Side-chain replacements in a minibinder against an arginine repressor

The target is the arginine repressor from Gemmatimonadota, possibly a single domain of it: MKIQRHAAILRVVRERRIESQDELREALSEEGFVVTQATLSRDIRELGLAKLADPQGGAYYAHPHRAALRPDLAQVLPALLVSVDGVGPLLVLKTASGSAGAVTEALDQAGWGEIMGTIAGDDTVLVITRSQKLREAIASRIEDLVRK

The starting binder has 63 residues: MSPRKYRYRLLLDPEDLSEEDREVLRVIVEALERFLRENPDISEDMREGIMDAIDDIKRILSQ

The predicted pose of the binder on its target:
């Protein structure tokens, strides 16, 4: 069914790094969808998928708007961070108005294990760590990213 | 429930809490409660997020 096939394509490219149509066909086959090259090419076009360049090299299939919505910390912090402060295990990040969500998403993508949790408002992100020592380490790492 | 205006996440494994972990969580709750008292001008969204975090951690500690 076309609807089910399209949902599978979107799920696969979201969850896996797919660099070619052959890889996509193979992944779809693993989920029980057998499609021709012509059908797959049409599906890619209809879904608005594109082959995007990876900053680290190579290319992969993704929806252009979703790829543009996943910025990393090295891009986000110099542009959006206003100040860094802390108290005990709590790190306080002030951001440009309306930007706390983007900073928080970038922190999530960085996968720093020292972070126990985050709370974001409109212009403030509170980062919860297990100790003051870990909070200071994270703060130093953030300040290093902003200087670059 | 209405869409949230704030973002709250805890990365805790409540099934594997040691007694040392519980001490850390108690310190974190006290720090969060103090932050609320000392910063009355934070946005309502931030206040609600902090209160949710406190409630969740206290619930974990009571298990």
């Amino acid at each position: 069914m076309k609807i089910q096939r399209h949902a599978a394509i979107l799920r696969v490219v979201r969850e896996r790094r797919i660099e070619s149509q052959d890889e996509l066909r193979e992944a779809l086959s693993e989920e029980g969808f057998v499609v021709t090259q012509a059908t797959l090419s049409r599906d890619i076009r209809e879904l608005g998928l594109a082959k995007l360049a990876d900053p680290q090299g190579g290319a992969y299939y993704a929806h252009p708007h979703r790829a543009a919505l996943r910025p990393d910390l090295a891009q986000v912090l110099p542009a959006l961070l206003v100040s860094v402060d802390g108290v005990g295990p709590l790190l306080v990040l002030k951001t440009a108005s309306g930007s706390a969500g983007a900073v928080t998403e970038a922190l999530d993508q960085a996968g720093w294990g020292e972070i126990m949790g985050t709370i974001a408002g409109d212009d403030t992100v509170l980062v919860i760590t297990r100790s003051q020592k870990l909070r200071e380490a994270i703060a130093s790492r953030i300040e290093d990213l902003v200087r670059k | 429930m209405s869409p949230r205006k704030y973002r709250y996440r805890l990365l805790l494994d409540p099934e594997d809490l040691s007694e040392e972990d519980r001490e850390v969580l108690r310190v974190i709750v006290e720090a969060l409660e103090r932050f609320l008292r000392e910063n009355p001008d934070i946005s309502e969204d931030m206040r609600e997020g902090i209160m949710d975090a406190i409630d969740d951690i206290k619930r974990i500690l009571s298990q």

All structures and outcomes here are computed predictions, and none comes from an assay.

Q: What happens to predicted binding if we go with I50Y in the binder?

A: It gets weaker. The replacement puts a larger, aromatic side chain in the binder's second helix. Neither version docks convincingly, so contacts cannot explain the drop, and the starting binder remains the best design so far.

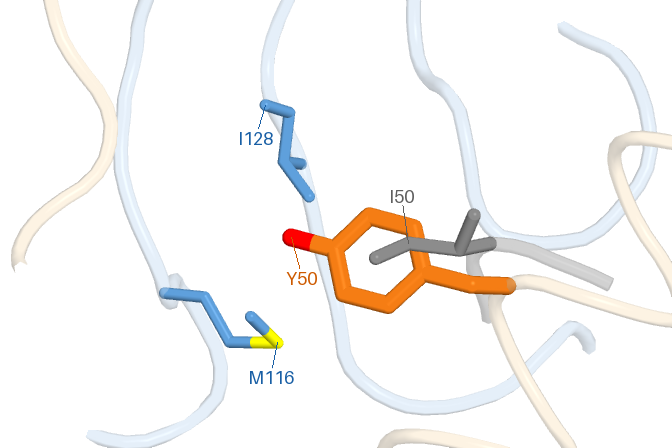
I50Y near target M116 and I128, with the old binder overlaid on the new pose, the old side chain gray, the new one orange and target residues blue. Dashes in these pictures mark polar contacts in a single prediction; the text follows the consensus of the predictions, so the two can differ.

Q: Does Y6S+R9E compromise predicted binding relative to the best design so far?

A: No, it roughly matches it and is not kept. The mutant loses a loop aromatic and reverses a charge on the binder's strand, but its placement on the target stays uncertain.

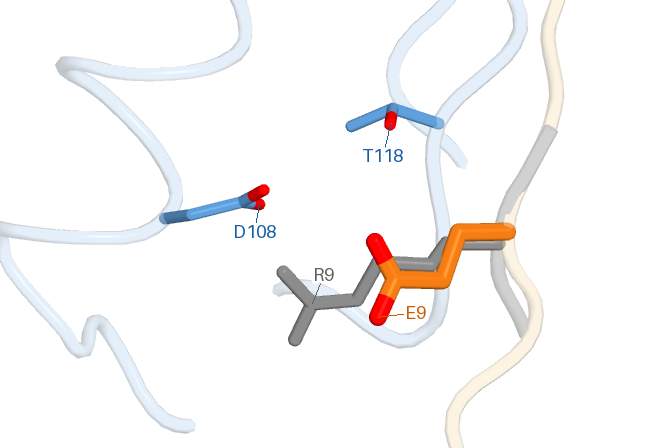
R9E with target D108 and T118.

Q: Is the R7L+F35H mutant expected to hold onto the target as well as before?

A: No, it is predicted to hold on less well. The strand loses a charge and the first helix gains a more polar ring. Without a reliable pose or separate mutants, neither can be blamed.

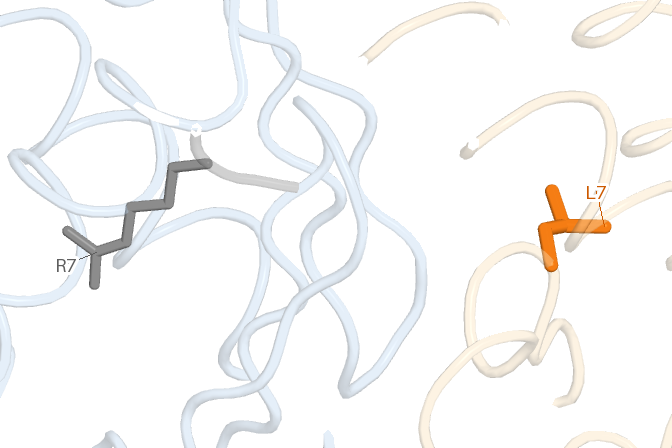
R7L, with the old binder overlaid on the new pose and no target residue close enough to draw.

Q: Does I50L tend to improve or spoil modelled binding?

A: It tends to spoil it. Leucine only moves the branch point of this helix side chain, and the uncertain docking leaves the loss unexplained.

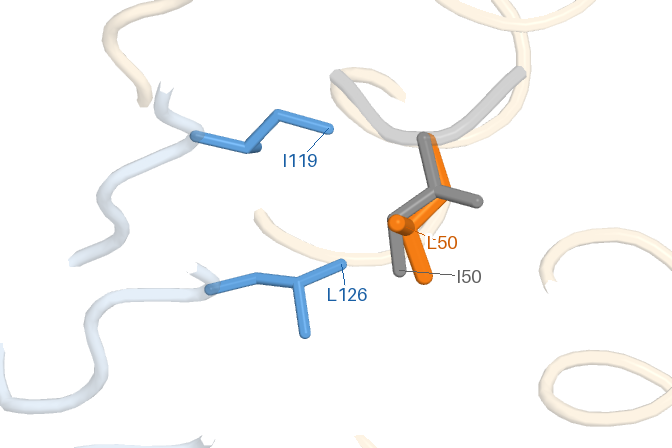
I50L with target I119 and L126.

Q: If the M1S mutant were made, would it be predicted to lose grip?

A: No, its computed grip stays about the same, and it is not kept. A small polar residue at the binder's tip leaves the pose unresolved.

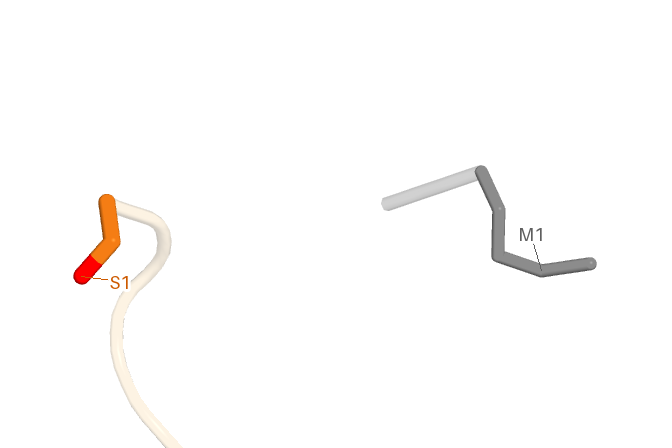
M1S, with the old binder overlaid on the new pose and no target residue near enough to show.

Q: What happens to predicted binding with A31K?

A: It weakens. A long, charged side chain replaces a methyl group in the first helix, though no dependable pose shows why that matters.

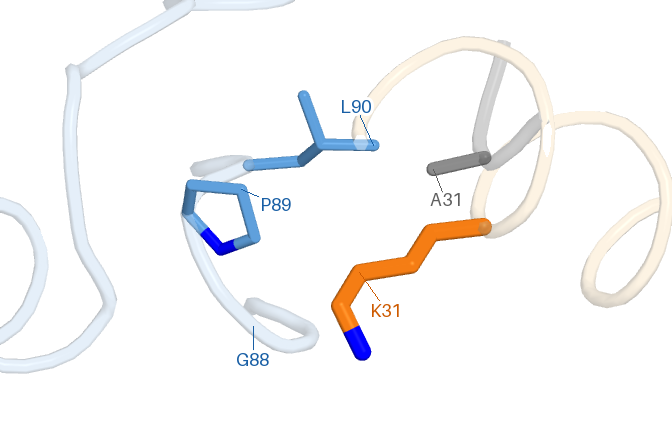
A31K with target G88, P89 and L90.

Q: Does L32N compromise modelled binding?

A: Yes, it does. A polar amide may disturb the first helix's hydrophobic packing, but that is a guess while the binder's placement is unsettled.

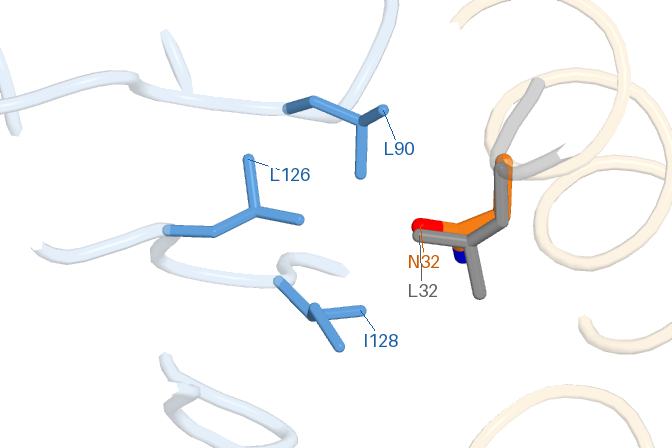
L32N with target L90, L126 and I128.

Q: Is the D45S mutant expected to hold on as well as before?

A: Yes, and it is predicted to hold far better, becoming the best design so far. A credible pose now emerges, with binder S45, in the second helix, grazing the target loop at G121 and D122. That loop carries both D122 and D123, so removing the binder's negative charge plausibly relieves repulsion.

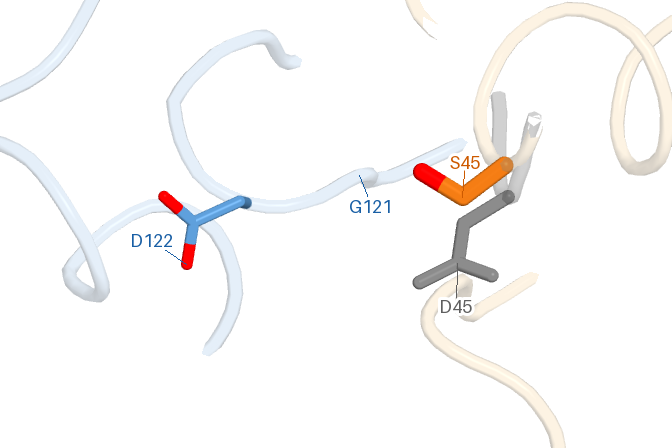
D45S with target G121 and D122.

Q: Does adding Y8F tend to improve or spoil predicted binding?

A: It spoils it badly. Binder Y8, on the strand, lightly touches target T118 and I119, whereas F8 only brushes T118. The pose shifts, and binder R7 loses its salt bridge to target E105. The backbone hydrogen bonds from binder R7 to target A120 and binder R9 to target T118 also go. The tyrosine hydroxyl may help position the strand, though its own slight contacts do not show how.

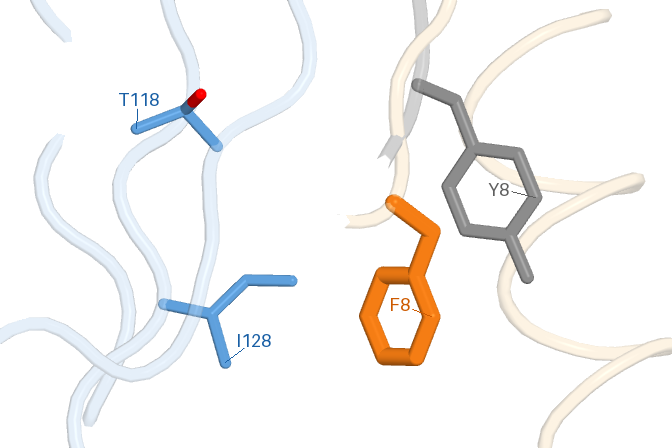
Y8F near target T118 and I128, with the old binder overlaid on the new pose.

Q: Would R9H+L32A loosen the computed grip?

A: Yes, greatly. Binder R9 forms a salt bridge with target D108 and a backbone hydrogen bond with T118, while H9 merely skims that area. Binder L32 rests against target L90, which alanine hardly reaches. Binder M46 and I50 also lose contact with target A120 and I119, respectively. Binder V24 and F35 gain contacts with target M116 and V87, but evidently these do not compensate. Either replacement, or both, could be responsible.

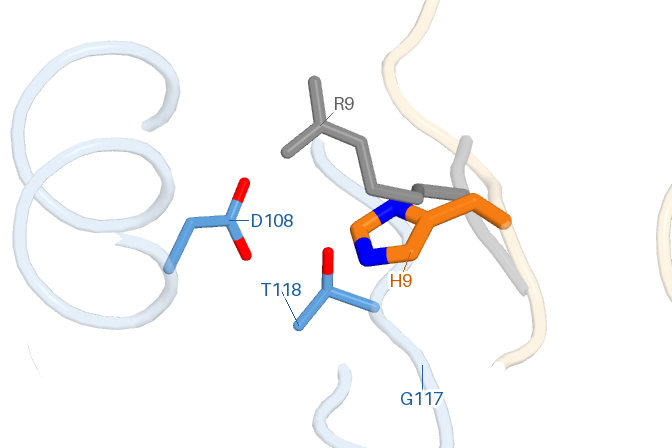
R9H with target D108, G117 and T118.

Q: What happens to predicted binding if we go with L11F?

A: It improves greatly, and this mutant becomes the best design so far. Binder L11, in the loop after the strand, lies against target M116 and hydrogen-bonds to its backbone. F11 keeps both interactions and also covers target I115 and G117. Glycine has no side chain, so it probably leaves room for the broad ring to bury more surface.

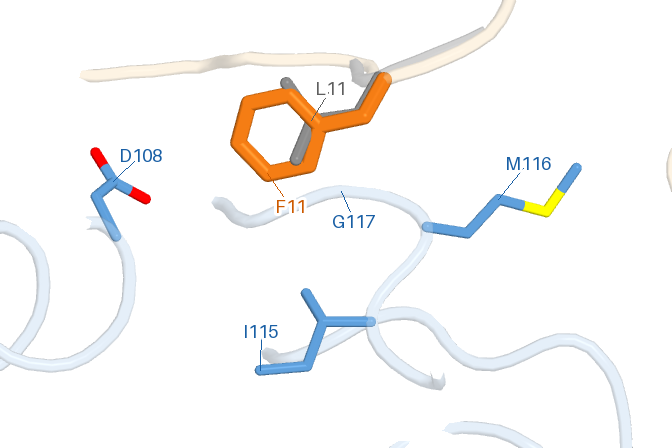
L11F with target D108, I115, M116 and G117.

Q: With F11 in place, does Y8F compromise predicted binding?

A: Yes, severely. Binder F8 now sits firmly against target I119, where Y8 only brushes T118 and I119, so lost packing cannot explain it. Two large drops in different backgrounds suggest that the hydroxyl matters, perhaps to the binder's own structure.

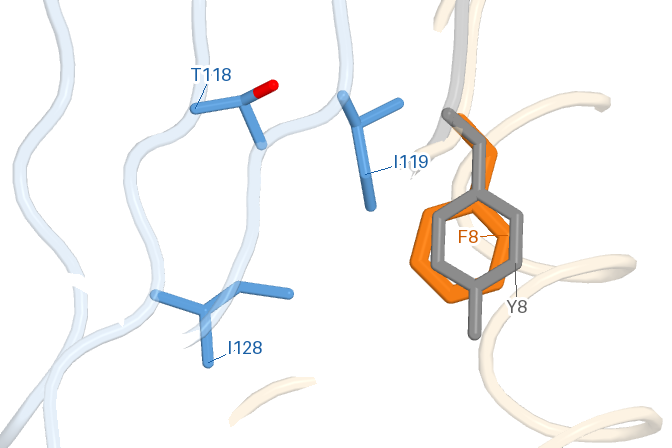
Y8F with target T118, I119 and I128.

Q: Is the V24M mutant expected to hold on as well as the best design so far?

A: No, it is predicted to hold much less well. Binder V24, in the first helix, meets target R130, and methionine reaches M116 too. Binder R9 and L10 also gain packing against target D108 and M116, respectively. These added contacts do not explain the loss, although a long, flexible side chain may fit less comfortably than compact valine.

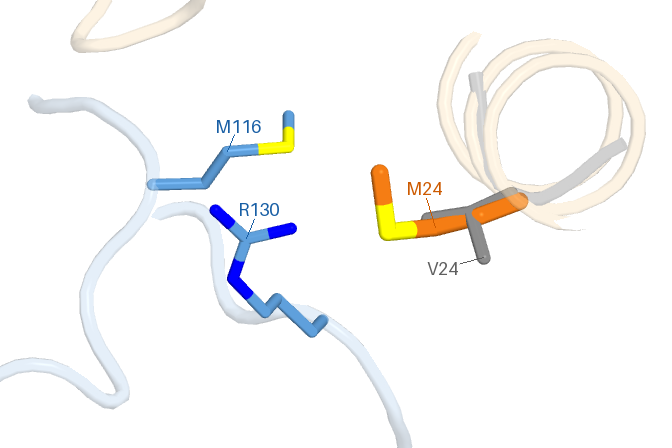
V24M with target M116 and R130.

Q: Does F35E tend to improve or spoil modelled binding?

A: It spoils it by a wide margin. Binder F35 lies on target V92 and L126, while glutamate only grazes V87. Binder I28 also loses target M116, though binder Y8 settles against target I119. A carboxylate is likely a poor cover for this hydrophobic patch on the target's strands.

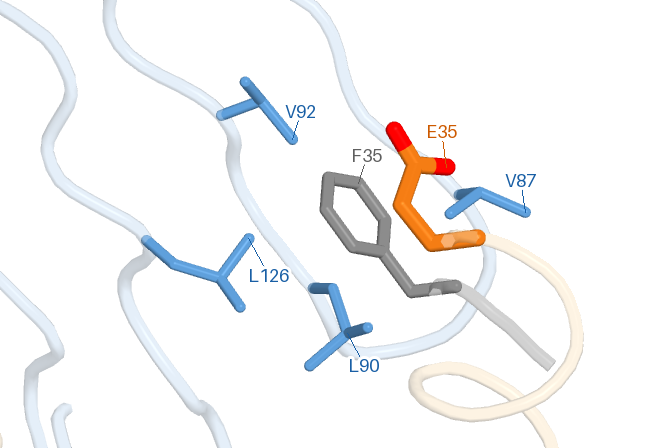
F35E with target V87, L90, V92 and L126.

Q: Would the R7E+M46I mutant be predicted to lose grip?

A: No, its computed grip tightens, and it becomes the best design so far. Binder E7 gives up the salt bridge that R7 makes with target D108 in this background, but keeps the backbone hydrogen bond to A120. In the second helix, I46 retains methionine's contacts with target I119, A120 and T124 and adds G121 and L126. Binder S45 now nestles against target G121 and hydrogen-bonds to the D122 backbone. A snugger helix could explain the gain, but neither replacement is tested alone.

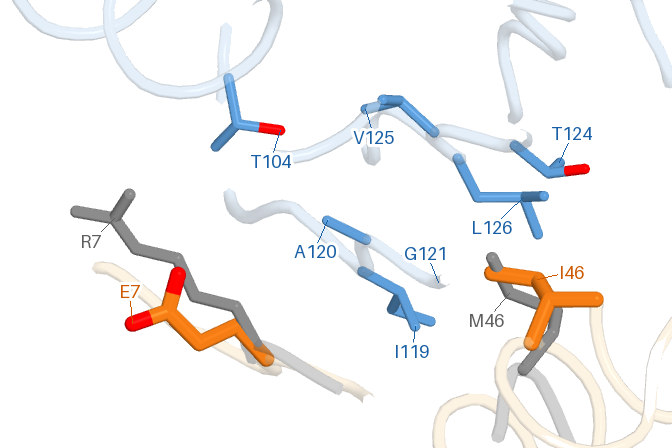
R7E+M46I with target T104, I119, A120, G121, T124, V125 and L126.

Q: What happens to predicted binding with S62A?

A: Nothing really; it is roughly unchanged, and the replacement is not kept. Near the end of the binder's second helix, neither residue makes lasting contact with the target.

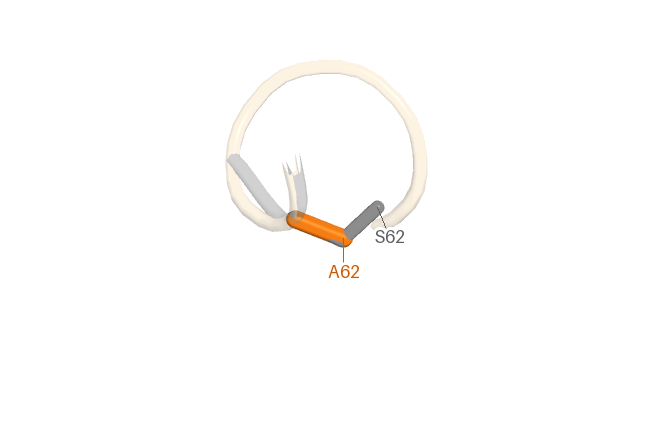
S62A, with the old binder overlaid on the new pose and no target residue within drawing range.

Q: Does Y6F compromise predicted binding?

A: Yes, heavily. Both rings, in the loop before the binder's strand, just brush target A120 and G121, and binder L12 gains contact with target M116. The contacts leave the loss unexplained. The hydroxyl may matter in this pose, and the earlier neutral Y6S+R9E result says little because that pose was unresolved.

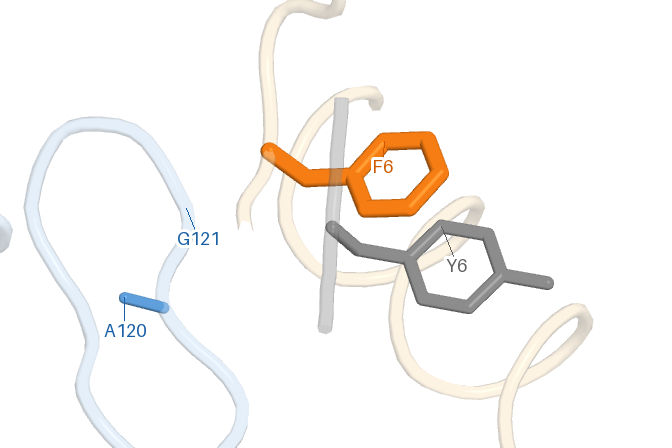
Y6F with target A120 and G121.

The best design overall carries R7E+L11F+D45S+M46I, has a confidently modelled interface and is predicted to bind far better than the start: MSPRKYEYRLFLDPEDLSEEDREVLRVIVEALERFLRENPDISESIREGIMDAIDDIKRILSQ

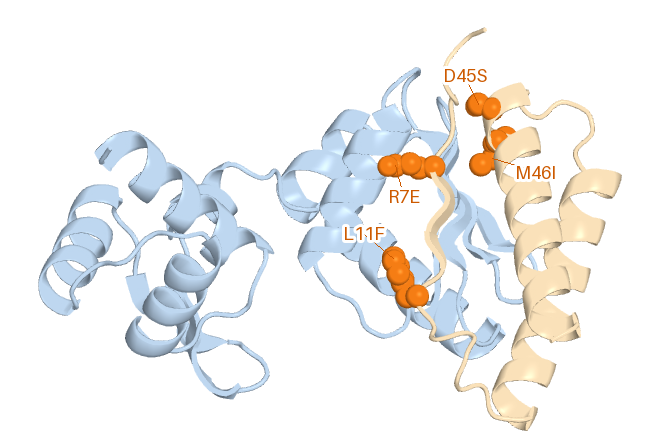
The final complex, with the target pale blue, the binder pale orange and side chains that differ from the start as orange spheres.

The predictions favor a binder that pairs its backbone with the target, through E7 to target A120, R9 to T118 and F11 to M116. Position 11 prefers an aromatic ring over target I115 to G117, while position 7 tolerates glutamate, at least alongside I46. Binder R9 and D21 supply opposite charges to target D108 and R130.

The modelled helices present mostly hydrophobic side chains. Binder V24, L25 and I28 gather around target M116, A31 and L32 cover L90, and F35 covers V92 and L126. Binder I46, I50 and A53 share the surface around target I119 and L126. Beside the target's acidic loop, position 45 does best with small, neutral serine.

The predictions argue against acidic residues at binder positions 35 and 45, methionine at 24, the R9H+L32A pair, and phenylalanine in place of Y6 or Y8. Extra contacts alone do not ensure better predicted binding.